A binder at this site on the Replication protein A 14 kDa subunit had to meet two kinds of chemistry at once: a helical stretch bearing acidic and small polar residues, and neighboring strands where aliphatic side chains lay among polar and basic ones. The binder was a 124-residue nanobody (VHH).

Target sequence: MDNFARPRINGAMLSSYQGRNVCLLGVAKYVDNSGKFFTIHTSDGQDVKVEMQEPLNEYVAGLTEVHGTVNKNSIVCENYIVFSDEASGTFNMELYNQAVELQTKLPNHYITGVTQE

Starting nanobody: QVQLQESGGGLVQAGGSLRLSCAASGRSVRAYNIGWFRQAPGKEREFVATVEKLLNETVYADFVKGRFTLSRDNAKNMVYLQMNSLKPEDTAVYYCGARRISSKSTSPEDVLYWGQGTQVTVSS

Modelled complex:
């Protein structure tokens, strides 16, 4: 069973994940007036453009997780999840970023990929 | 359900300093950014300074011009406003207010819970 999980990345990792489907978590800040994109402030402090495939009909703000494909310095959004204020209030961005950086340093974590057949 | 209580107001001469305190309590306090606002007689309530928890930043209104410093004690749910170089124009009732972490702006319109306020009077 191939499980090509959507890797979690930060802003500095964008160049290494060109064309890949990723998870990018950060703080949504700016929404373009036409709804075509919003900006996310990543766990490592970079501002990344999130390009919408269909215009937003709502304002996106606060702790947000984006699933999409890396395109140069932006993400082409497939979907996003806005966290509740309650969940956001207990979130530790610095700890999250440390976890992201650690996970990318542990390749070959797919145990099922080494089993017979 | 957030309760906010201000303290530390008073009468001070121009050029003087005051330190305001805001005690926050309630079940959902963690879901809010706590900030300071003020209202002078006959004027609308205006933003002064706030914590932005997710960014670990403090935001100040332009008129502060470095005279006020916001700090906090997360363990005690306290937010402080150190006000230096006070001017007669700073005379107002100072309120702490709670805005959702996801709030779009620092406008008083985004505040969901207000304290009762503390009077600051700056004499010339």

Every structure and every effect on binding described here was computed, and none was measured. In each round a script mutated the best design so far, called the parent. Numbering runs sequentially along each chain and follows no antibody scheme.

## Round 1: L54Y

L54, in CDR2, rested against target V27, G62, L63 and S88. According to the prediction, the L54Y variant bound far worse than the parent. It could not be placed reliably on the target, perhaps because the ring was too bulky for the space leucine occupied.

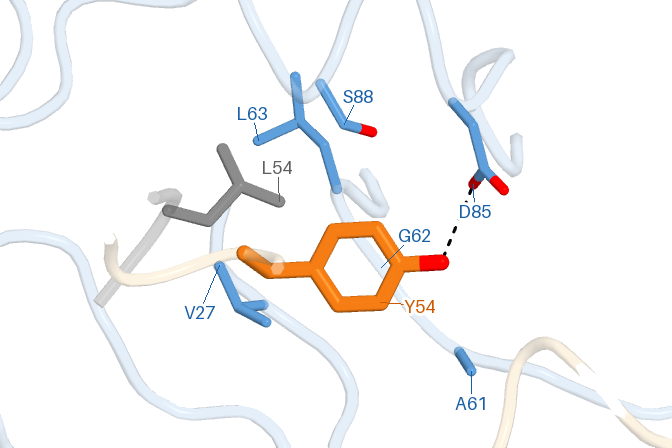
L54Y near target V27, G62, L63 and S88, with the old side chain gray, the new one orange and target residues blue. Only one of the repeated predictions is pictured each time, with dashes for its possible hydrogen bonds; only those that persist from model to model count as bonds in the text.

## Round 2: S102I

S102, in CDR3, hydrogen-bonded to target D85 through both backbone and side chain. For S102I, the computed verdict was strongly unfavorable. No trustworthy complex emerged, plausibly because isoleucine has no hydroxyl to offer a carboxylate.

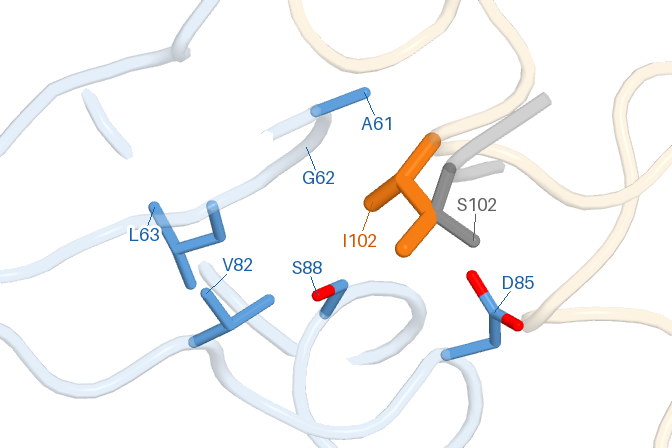
S102I laid onto the parent's pose, near target A61, G62 and D85.

## Round 3: S102V

Valine replaced the same serine, the partner of target D85. After S102V, the predicted affinity was far lower, and the binding mode was uncertain. Valine is smaller than isoleucine, so their shared lack of a hydroxyl may have mattered more than size.

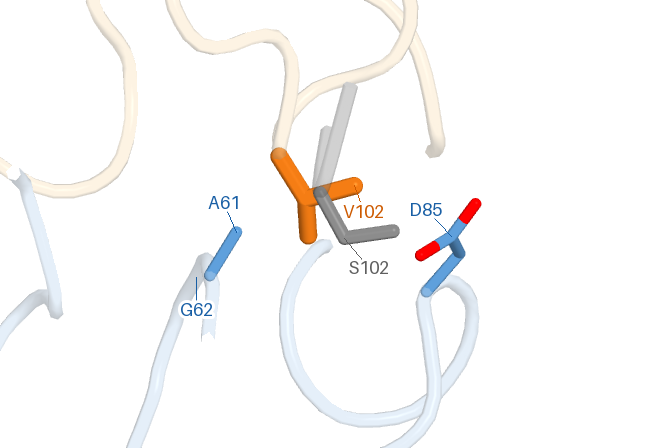
S102V beside target A61, G62 and D85.

## Round 4: I101S

I101, in CDR3, leaned on target S88. Following I101S, the nanobody was expected to bind far less tightly. It found no convincing position, which suggested that the hydrophobic bulk of isoleucine helped seat the loop against the helix.

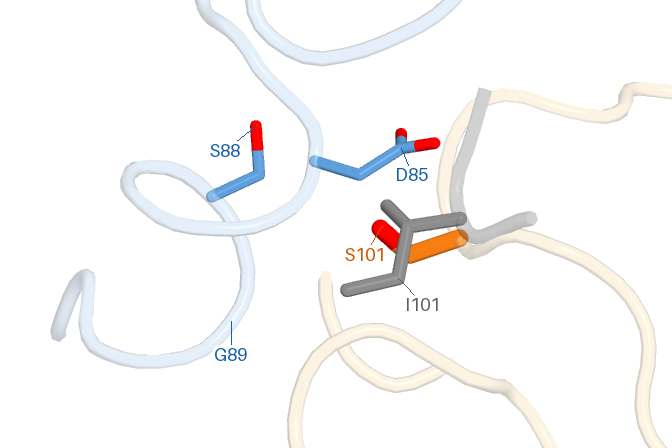
I101S beside target D85, S88 and G89.

## Round 5: S102Y

Tyrosine took the place of the serine bonded to target D85. The S102Y variant was predicted to bind far worse, with no dependable pose. Tyrosine has a hydroxyl, but its ring probably held that group too far out to stand in for serine's.

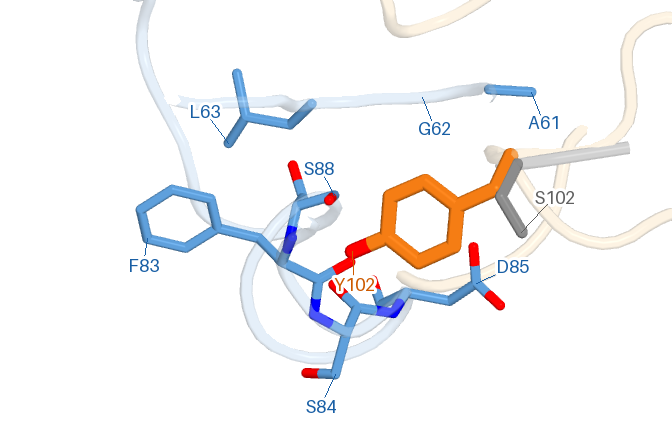
S102Y laid onto the parent's pose, near target G62, F83, S84 and D85.

## Round 6: R30S and K104W

R30, in CDR1, grazed target D85, G89 and T90, while K104, in CDR3, lay against target Y59. The modelled verdict on the pair was favorable, and this variant became the parent.

S30 settled against target G89. W104 covered target V27, A28 and K29 and hydrogen-bonded to the A28 backbone. Elsewhere, I101 gained contact with target D85, and S102 lost its backbone bond to that residue. An aromatic ring lying on the strand was a plausible source of the gain, but neither mutation was tested alone.

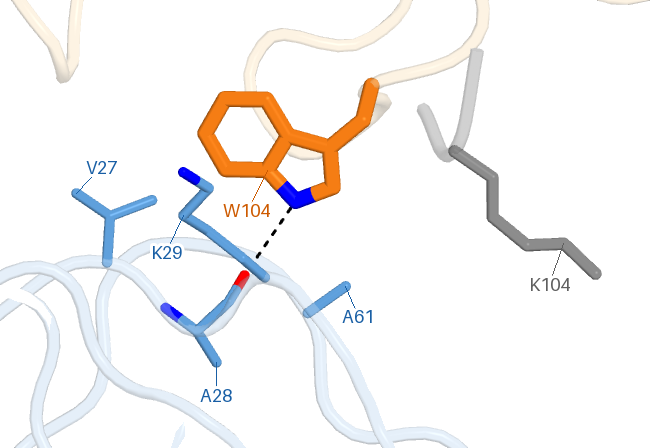
K104W near target V27, A28 and K29, with the old binder laid onto the new pose.

## Round 7: S28T and L55I

S28, in CDR1, brushed target E86, and L55, in CDR2, sat against target V27 and H41. After both mutations, the computed affinity was about the same, so the parent stayed. T28 made no lasting contact, while I55 kept leucine's partners, consistent with a conservative swap.

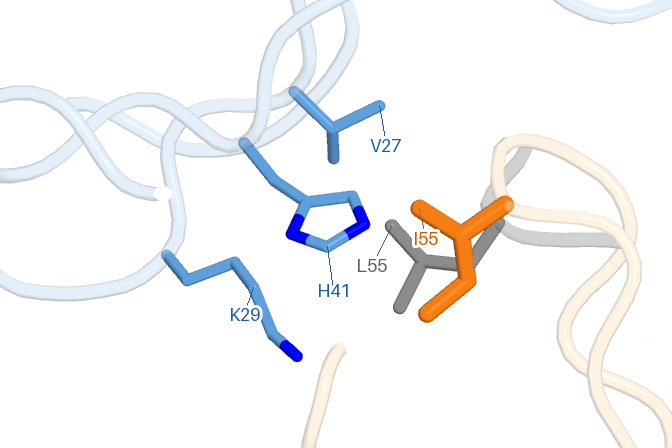
L55I beside target V27, K29 and H41.

## Round 8: S30R and L55I

S30 touched target G89, and L55 touched target V27 and H41. Following S30R and L55I, the nanobody was expected to bind about as tightly as the parent, which was retained. R30 still reached G89, and I55 kept only H41. Both positions appeared to allow some variation.

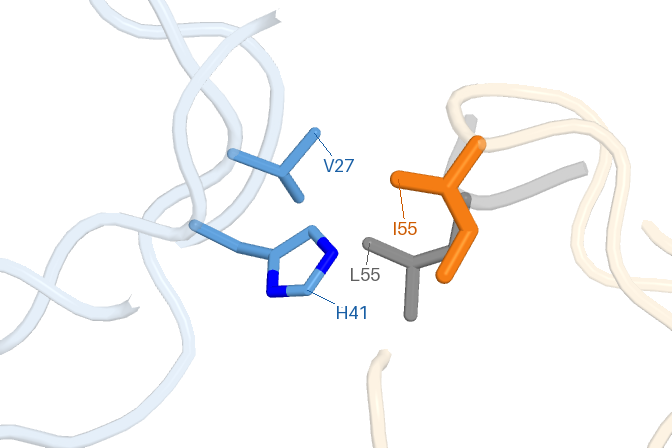
L55I beside target V27 and H41.

## Round 9: S30Y and N56Y

S30 lay against target G89, and N56, in CDR2, only skimmed target E94. According to the prediction, the double tyrosine variant bound worse than the parent. Yet Y30 spread over target E86, G89 and T90, Y56 pressed on E94, and S102 regained its backbone bond to target D85. These added contacts did not explain the decline.

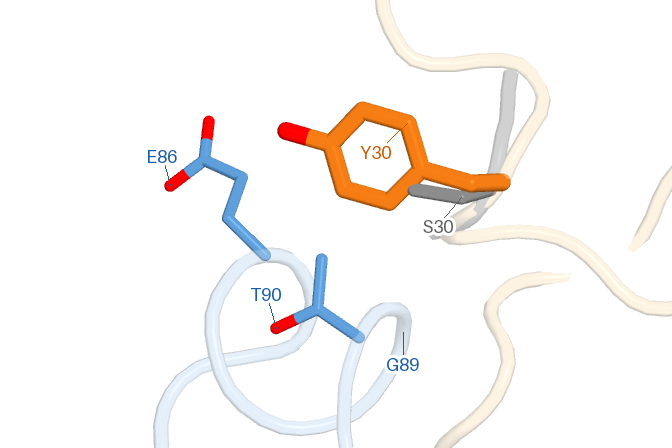
S30Y beside target E86, G89 and T90.

## Round 10: E52N

E52, in CDR2, had no persistent contact with the target. For E52N, the predicted verdict was favorable, and the mutation was carried forward. N52 made no stable contact either, and L54 lost touch with target L63, so the contacts offered no explanation. Removing a negative charge may have eased the approach to a partly acidic site.

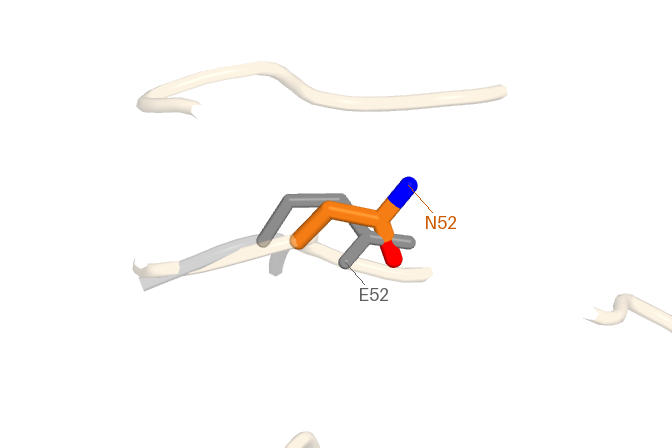
E52N, with no target residue close enough to be drawn.

## Round 11: I101Y

I101 now rested on target D85 and S88. After I101Y, the modelled affinity was far lower, and the complex was poorly defined. Since both serine and tyrosine fared badly here, the position seemed to need a medium-sized aliphatic side chain.

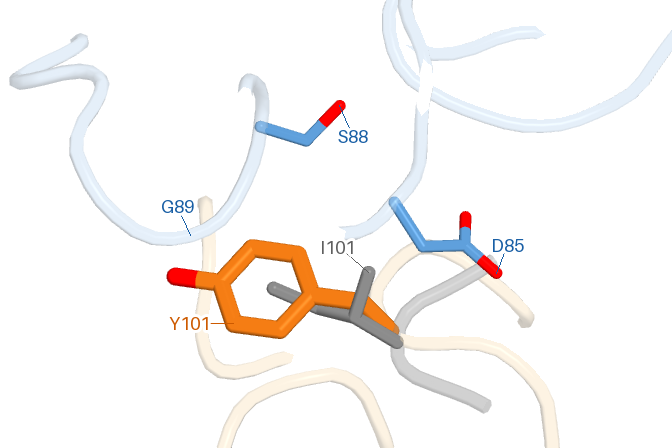
I101Y beside target D85, S88 and G89.

## Round 12: L54V and W104F

In this parent, L54 contacted target V27, G62 and S88, while W104 lay on target V27 and K29 and hydrogen-bonded to the K29 backbone. Following both mutations, the nanobody was expected to bind far less tightly. No reliable pose resulted, and this round alone could not assign the loss to either mutation.

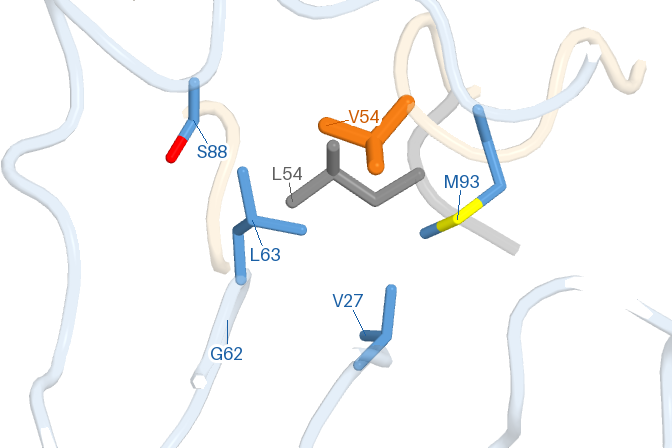
L54V near target V27, G62, L63 and S88.

## Round 13: L54V

This time only L54 changed, at its seat on target V27, G62 and S88. The L54V variant was predicted to bind far worse and again had no clear placement. Valine, probably too short to fill that seat, was thus enough to account for the previous round's loss.

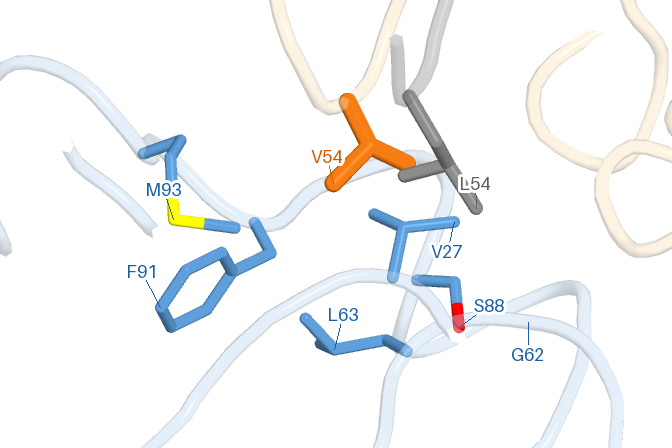
L54V near target V27, G62, S88, F91 and M93.

## Round 14: L54Y

Tyrosine was tried again, now in the current parent, where L54 met target V27, G62 and S88. The computed verdict was strongly unfavorable, with no credible complex. The mutations adopted since round 1 had apparently made no room for a ring.

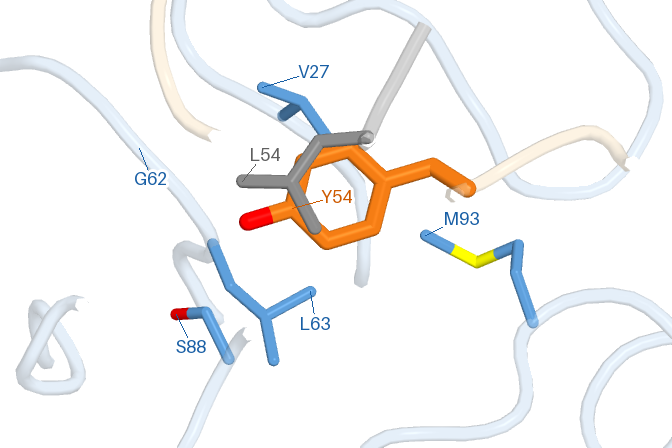
L54Y near target V27, G62, L63 and S88.

## Round 15: W104F

W104, which covered target V27 and K29 and bonded to the K29 backbone, was mutated alone. After W104F, the predicted affinity was higher, and this variant became the parent.

F104 kept the packing without the hydrogen bond, and L55 gained contact with target K29. The bond therefore seemed dispensable, and the smaller ring may have let both binder residues fit around the lysine's aliphatic stem.

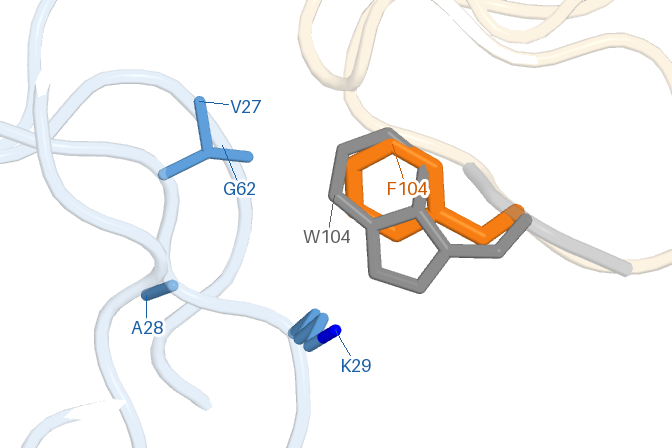
W104F beside target V27, A28 and K29.

## Round 16: S28A and L54I

S28 lightly touched target E86, and L54 nestled among target V27, G62, L63 and S88. Following S28A and L54I, far weaker binding was expected. A28 had no lasting contact, and I54 kept V27 and S88 but lost G62 and L63. Isoleucine branches nearer the backbone than leucine and may have fitted poorly, although an effect of S28A was not excluded.

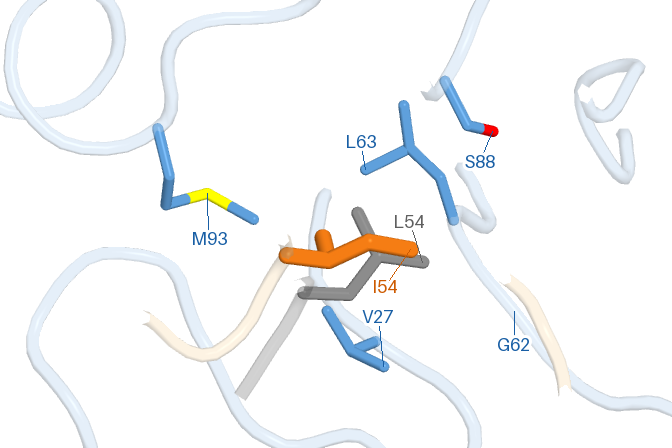
L54I near target V27, G62, L63 and S88.

## Round 17: L55I and S102L

L55 contacted target V27, K29 and H41, and S102 hydrogen-bonded to target D85. According to the prediction, the double mutant bound far worse, and its position was unresolved. S102L was the likelier cause, given the earlier rounds at both positions, but it was not tested alone.

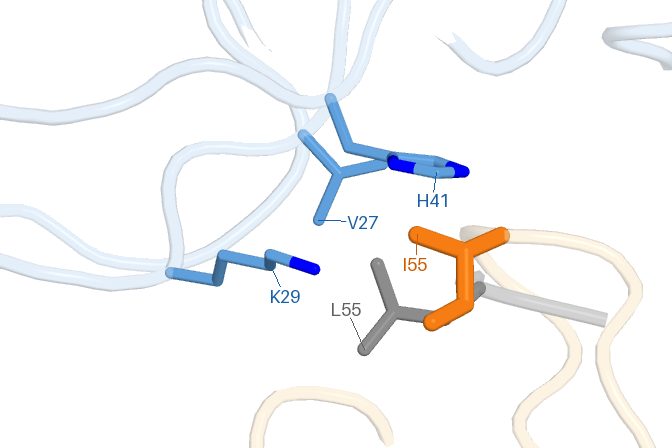
L55I beside target V27, K29 and H41.

## Round 18: F104S

F104 lay across target V27 and K29. For F104S, the modelled verdict was unfavorable, and the parent was kept. S104 made no consistent contact, presumably because serine was too short and polar to cover that patch.

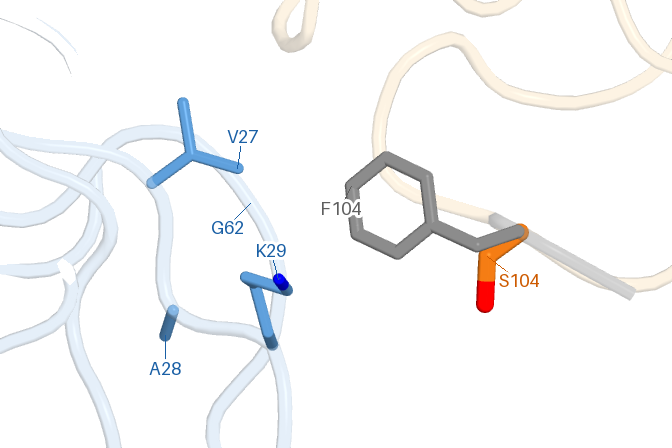
F104S beside target V27, A28 and K29.

## What the predictions favored

The best design carried R30S, E52N and K104F, the last reached by way of tryptophan. It was predicted to bind far better than the starting nanobody, and its interface was modelled with confidence.

Final nanobody: QVQLQESGGGLVQAGGSLRLSCAASGRSVSAYNIGWFRQAPGKEREFVATVNKLLNETVYADFVKGRFTLSRDNAKNMVYLQMNSLKPEDTAVYYCGARRISSFSTSPEDVLYWGQGTQVTVSS

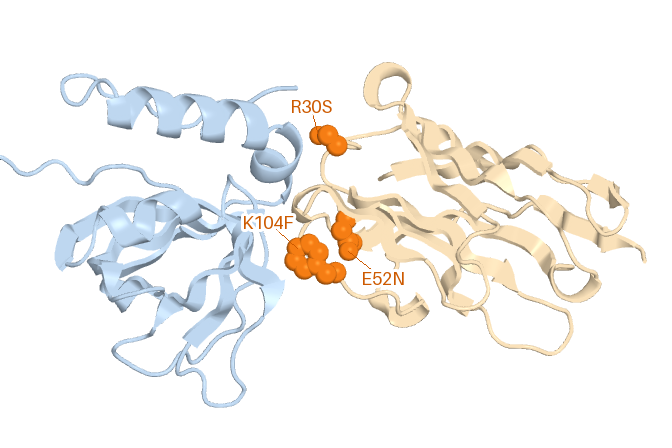
The whole final complex, with the target pale blue, the binder pale orange and side chains that differ from the start as orange spheres.

On the strand side, the predictions favored closely fitted hydrophobic residues. Binder position 54 did best as leucine, bridging target V27, G62, L63 and S88. Position 104 favored an aromatic ring over target V27 and K29, with phenylalanine ahead of tryptophan. L55 extended this patch to target H41, and isoleucine appeared tolerable there.

On the helix side, the modelled interface centered on target D85. It received a salt bridge from binder R100 and packing from A31, neither of which was varied, and a hydrogen bond from the small hydroxyl side chain of S102. Aliphatic I101 covered target D85 and S88. Away from direct contact, binder position 52 favored neutral asparagine over glutamate.

The predictions argued against resizing or reshaping L54, putting hydrophobic or bulky residues at 102, using serine or tyrosine at 101, and removing the ring at 104. They also disfavored paired tyrosines at 30 and 56, even though these touched more of the target.